# Designing a minibinder against a Nitrospira PBS-linker domain-containing protein

The target is a PBS-linker domain-containing protein from Nitrospira, possibly just one domain of it.

Target sequence: MLGISAPCFSEVEAAKEWAPQEVTAILAQSYGQLLMRPMGMEPSSLQKNEADQQRYMVQSGYALQLAKGEKSVKQIVEAIALSSEFNAKWITPHMGTAQTGSAPGVPPVAAPEKAIDSLYCALLGRRVDSVSLASARKDLVSSGFERVIRDVIDGKEYRDRFGDAKVPQVSSEKQAAVGCPQVAL

Starting binder sequence: MLRRAFRIYDRVKRYAKKNPGDKEKIRELLEEAKEELKEILKEAGSDSSWLIRIALNVVKFMLRKLQ

The predicted pose of the binder on its target:
Amino acid sequence: MLGISAPCFSEVEAAKEWAPQEVTAILAQSYGQLLMRPMGMEPSSLQKNEADQQRYMVQSGYALQLAKGEKSVKQIVEAIALSSEFNAKWITPHMGTAQTGSAPGVPPVAAPEKAIDSLYCALLGRRVDSVSLASARKDLVSSGFERVIRDVIDGKEYRDRFGDAKVPQVSSEKQAAVGCPQVAL
Amino acid sequence: MLRRAFRIYDRVKRYAKKNPGDKEKIRELLEEAKEELKEILKEAGSDSSWLIRIALNVVKFMLRKLQ
């Protein structure tokens, strides 16, 4: 028992414990980059807005997890990228929800290619290539956007550029320069 | 200071995870943690006080959710 392994292998499950100032910087970068907003401030009144309170508590959980070494930066990025707020900013606006215009009476046609492109822009700072697009479309049909997001973050390109400890950093100017879809605020 | 705060916080979280239906004991532990974290916050230097306040705010939120 004792010699076999804890359920958390220490080297596999031990993430870096970040100092408080580093936690702040990591979260500010993550929220700015992925959600296009600053990290939330401590509410002066926790009853003022339920949505703001909930977002602050989720953010607070990430802060504690980073400081305690329970989650890596990559895991926090993944959690944010899987959130409904990220979906609303990067995925849903580009899913072609109003693509009935090709011909009268034709049902809406799903057009996920722009949404996949937007996701690559958000996480990798580039447009999706044709091979990755084809693969992502198959995964989207079978398993949804959560699988596509996880495949990007767990992929070699993400690991080579950001590893477990860096937040993806792509300015909106650079995204526009490479032709990334515009993010609605 | 951070280690003390995290031990207090983790003790409550572990109990709540193991005993999710024992709401009255969980509330008692959260009230104790709240008071202990307030005391640690008074002693904390400025560089660690932010995270201790975060833990305190999470404990306060959990107390509200039990009502």

Every structure and every effect on binding described here is a computer prediction, not a measurement.

## Step 1: F61Q

Problem: Binder F61 rests against target M57. How does F61Q compare with the template, meaning the best design so far?

Solution: It underperforms in silico and is dropped. Q61 still touches M57, but a polar amide probably suits methionine less well than an aromatic ring does.

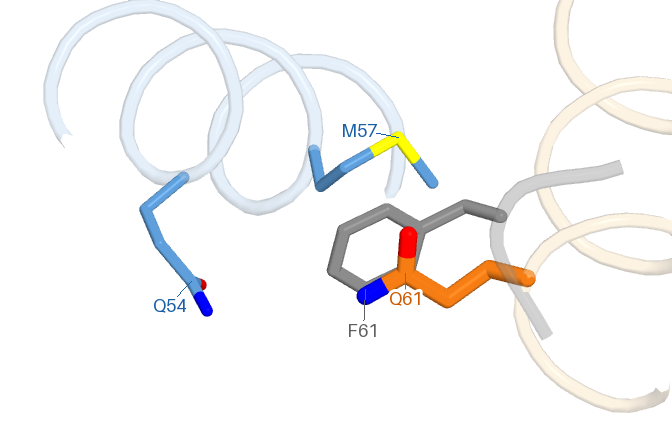
F61Q beside target Q54 and M57, with the old side chain gray, the new one orange and target residues blue. In every panel, a dashed line is a polar contact in that particular model; the description keeps to bonds found in a majority of the models.

## Step 2: F61K

Problem: What happens when F61K replaces that same ring on target M57 with lysine?

Solution: The variant underperforms badly in silico, so F61 stays. K61 also reaches M57, but a flexible, charged chain is likely a poor substitute for a flat, nonpolar face.

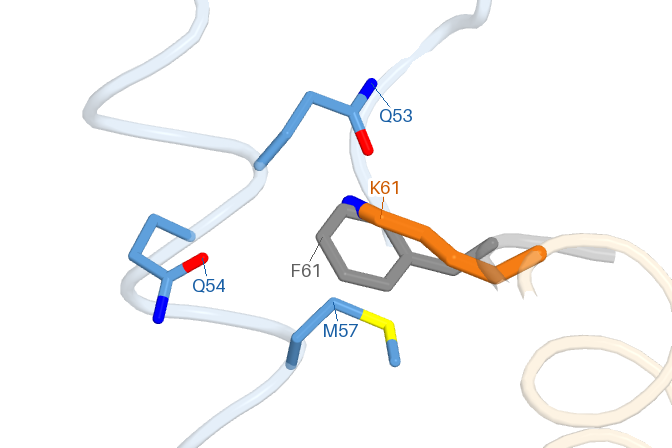
F61K with target Q53, Q54 and M57.

## Step 3: D10E/N57D

Problem: Binder D10 forms a salt bridge with target K68, near the like-charged E70, while binder N57 hydrogen-bonds to target E42. What does D10E/N57D do?

Solution: It heavily underperforms the template in silico and is discarded. E10 keeps the salt bridge, and D57 packs against and hydrogen-bonds to target Y56 instead. Added negative charge near E42 may be costly, but neither mutation is tested alone.

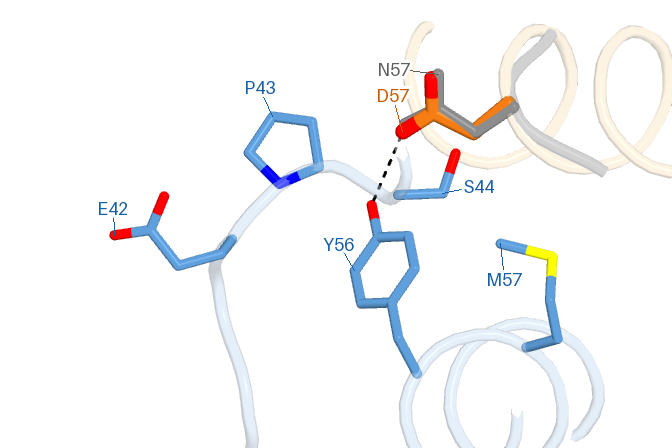
N57D with target E42, Y56 and M57.

## Step 4: L2Y/Y9K

Problem: Binder L2 grazes target P20, and binder Y9 lies against target L64. How does L2Y/Y9K fare?

Solution: In silico it underperforms by a wide margin, leaving the template unchanged. The binder can no longer be placed reliably, so its contacts are unknown. Losing the ring on L64 is a plausible cause, though the bulkier Y2 could also contribute.

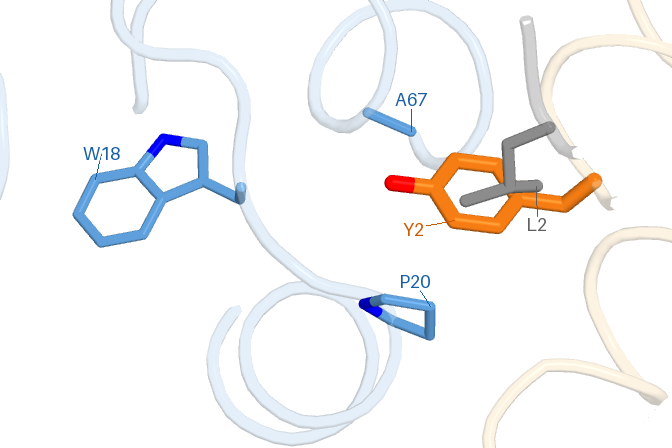
L2Y with target W18, P20 and A67.

## Step 5: S48L/R53H

Problem: Binder S48 and R53 only brush target P20 and E42, respectively. What follows from S48L/R53H?

Solution: The pair strongly underperforms in silico and is set aside. L48 remains marginal at P20, and H53 has no consistent partner. Removing positive charge near E42 might matter, but such faint contacts do not explain so large a loss.

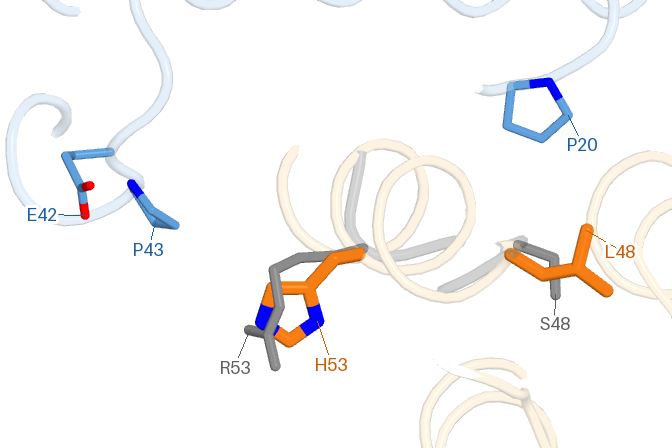
S48L/R53H with target P20, E42 and P43.

## Step 6: F61Y

Problem: F61Y adds a hydroxyl to the binder ring that sits on target M57. What is the effect?

Solution: F61Y outperforms in silico and becomes the template. Y61 retains M57 and hydrogen-bonds to target E50, although binder N57 loses its bond to target E42. Tyrosine seems to serve both the nonpolar methionine and its polar surroundings.

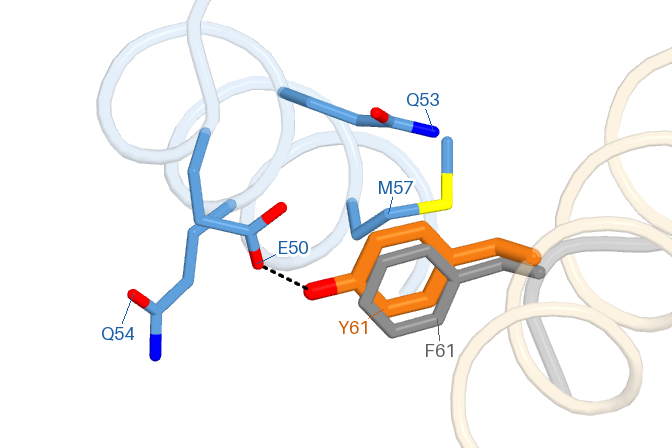
F61Y with target E50, Q53, Q54 and M57.

## Step 7: I54Y

Problem: Binder I54 nestles against target S60 and L64. How does I54Y change things?

Solution: It underperforms sharply in silico, and I54 is retained. Y54 touches S60 and A63 but gives up L64, suggesting that the long ring fits this spot less well than compact, branched isoleucine.

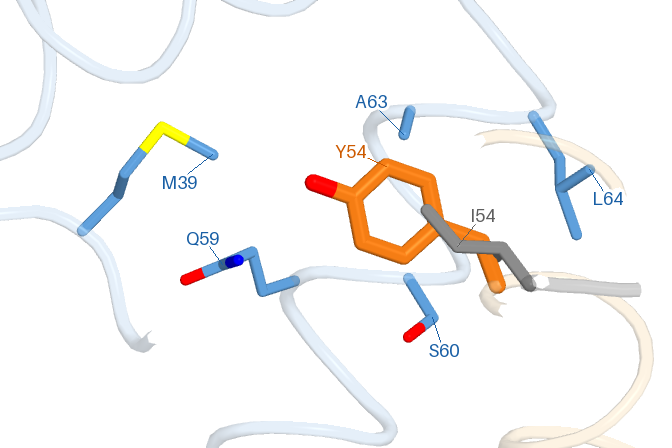
I54Y with target S60, A63 and L64.

## Step 8: F6I/N57G

Problem: Binder F6 covers target L64, A67 and K68, while binder N57 now just skims target M57. What comes of F6I/N57G?

Solution: This combination greatly underperforms in silico and is not kept. I6 holds A67 and K68 but misses L64, and G57 makes no lasting contact. Reduced nonpolar coverage could be responsible, as could glycine loosening the binder's third helix.

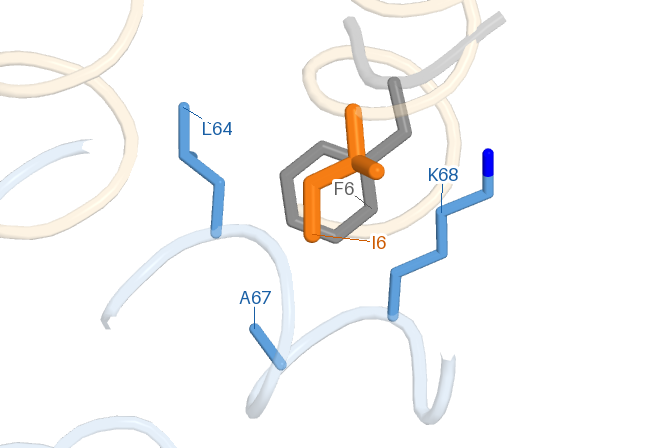
F6I with target L64, A67 and K68.

## Step 9: V58R

Problem: Binder V58 leans on target M57. How does V58R, with its long, charged side chain, compare?

Solution: It outperforms the template in silico and is carried forward. R58 packs along target M57 and S60, hydrogen-bonding to S60 and to the M57 backbone. Binder N57 also gains packing and a hydrogen bond with target Y56. Arginine's stem probably preserves valine's nonpolar contact while its tip reaches polar groups.

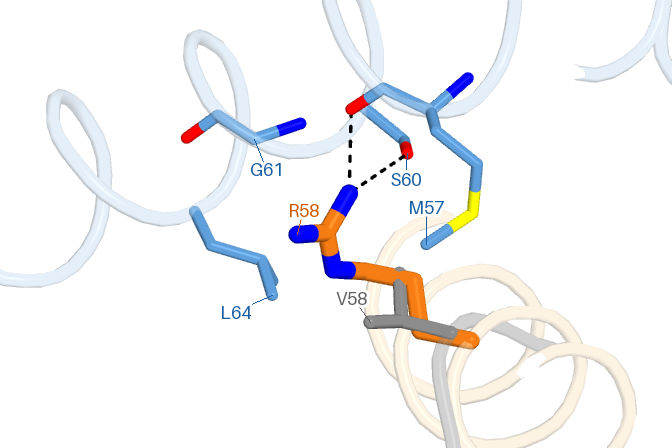
V58R with target M57, S60, G61 and L64.

## Step 10: I54P

Problem: What does I54P do to the binder position that sits against target S60 and L64?

Solution: The result underperforms severely in silico, so the template stands. P54 only grazes target Y56, S60 and L64, and binder W50 loses its packing against target V23. Proline likely both underfills the site and distorts the helix.

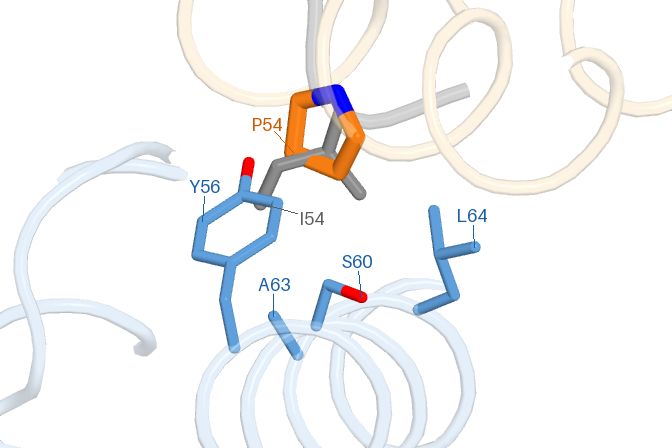
I54P with target Y56, S60, A63 and L64.

## Step 11: Y61S

Problem: Binder Y61 hydrogen-bonds to target E50 and lies against Q53 and M57. What is the outcome of Y61S, which has a hydroxyl without the ring?

Solution: Y61S underperforms markedly in silico and is dropped. S61 scarcely reaches M57. Binder N57 also lets go of target Y56, and binder K65 loses a salt bridge with E50. The ring apparently supplies both packing and reach, and may steady neighboring contacts.

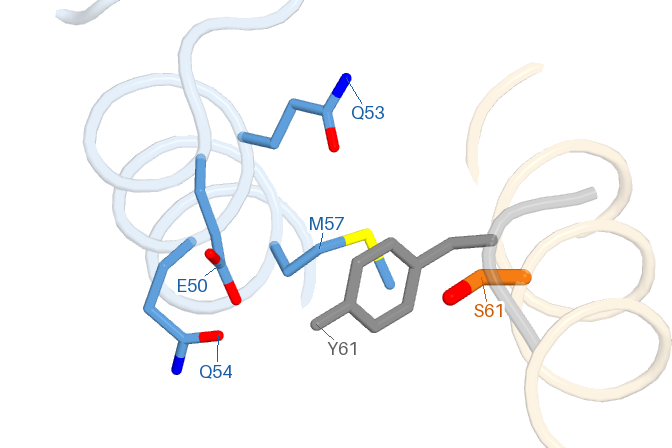
Y61S with target E50, Q53, Q54 and M57.

## Step 12: D10E/Y61S

Problem: Binder D10 pairs with target K68, and binder Y61 engages target E50, Q53 and M57. How does D10E/Y61S perform?

Solution: It too underperforms by far in silico and is discarded. No dependable binding arrangement emerges. Y61S alone already causes a large loss, so this step says little about D10E.

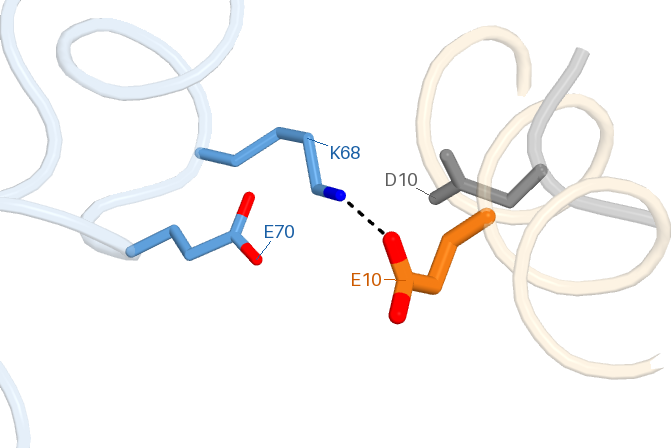
D10E with target K68 and E70.

## Step 13: W50Y

Problem: Binder W50 rests on target V23 and T24. What does the smaller ring of W50Y bring?

Solution: The variant roughly matches the template in silico and is not adopted. Y50 makes only glancing contacts, including with target P20, V23 and T24. Close packing here appears to contribute little.

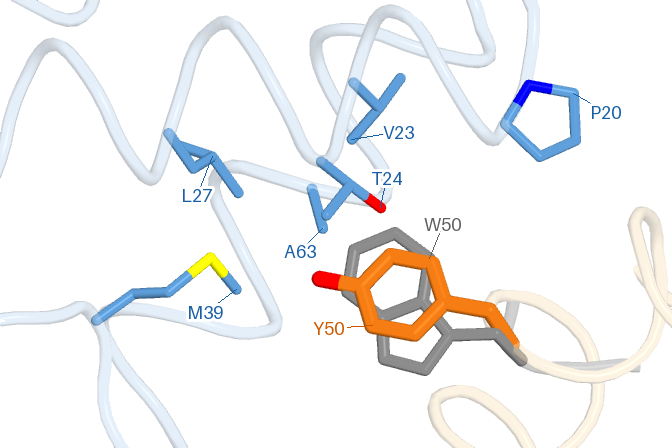
W50Y with target P20, V23, T24 and M39.

## Step 14: S48D/W50K

Problem: Binder S48 brushes target P20, and binder W50 sits on target V23 and T24. What happens when S48D/W50K makes both positions charged?

Solution: The pair outperforms in silico and forms the new template. D48 still only skims P20, and K50 has no stable partner. Binder D47 now packs against P20, while binder L51 loses target A63 and A67. These contacts do not clearly explain the gain, and neither mutation can be credited separately.

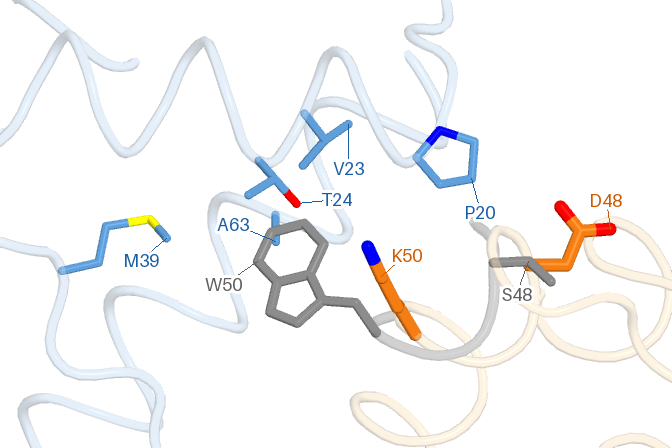
S48D/W50K with target P20, V23, T24 and M39.

## Step 15: L51A

Problem: Binder L51 presses against target P20. What is the effect of shortening it with L51A?

Solution: In silico, L51A underperforms drastically, so leucine stays. The binder's placement becomes uncertain. Leucine may anchor this end of the helix, providing nonpolar bulk that alanine lacks.

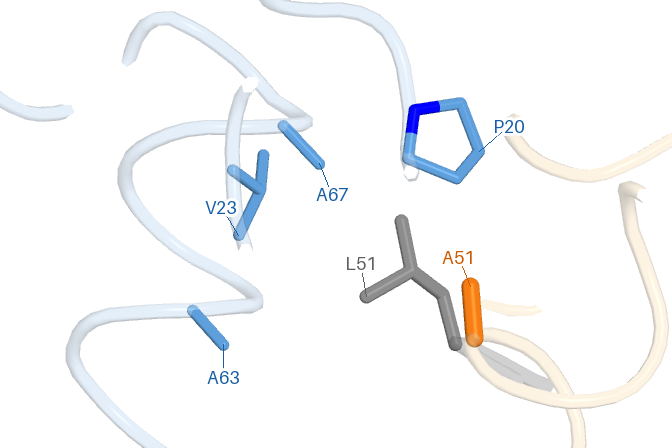
L51A laid onto the earlier design's pose, with target P20, V23, A63 and A67.

## The resulting design

The best design comes from step 14 and carries S48D/W50K/V58R/F61Y. It far outperforms the starting binder in silico, with a confidently predicted interface.

Final binder sequence: MLRRAFRIYDRVKRYAKKNPGDKEKIRELLEEAKEELKEILKEAGSDDSKLIRIALNRVKYMLRKLQ

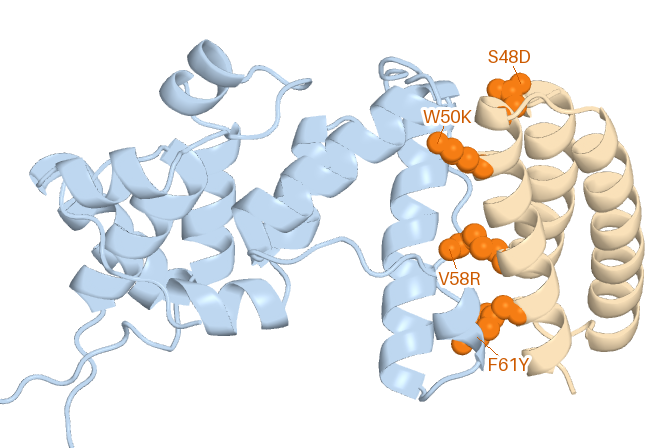
The whole final complex, with the target pale blue, the binder pale orange and side chains that differ from the start as orange spheres.

## What this target wants

The predictions favor an aromatic ring at binder position 61, against target M57, with tyrosine the best tried. Its hydrogen-bond partner varies, being target Q54 in the final model. They also favor arginine at 58, bonding to target S60 and the M57 backbone, and aliphatic side chains at 51 and 54: leucine on target P20, and isoleucine on target M41, S60 and L64.

Binder F6 and Y9 also cover target L64, although neither is mutated alone. Around them and farther along the interface, salt bridges join binder D10 to target K68 and binder K65 to target E50, and binder N57 hydrogen-bonds to target Y56. Position 50 needs no aromatic ring, and lysine there is favored together with aspartate at 48.

The predictions argue against glutamine, lysine or serine at 61, tyrosine or proline at 54, and alanine at 51.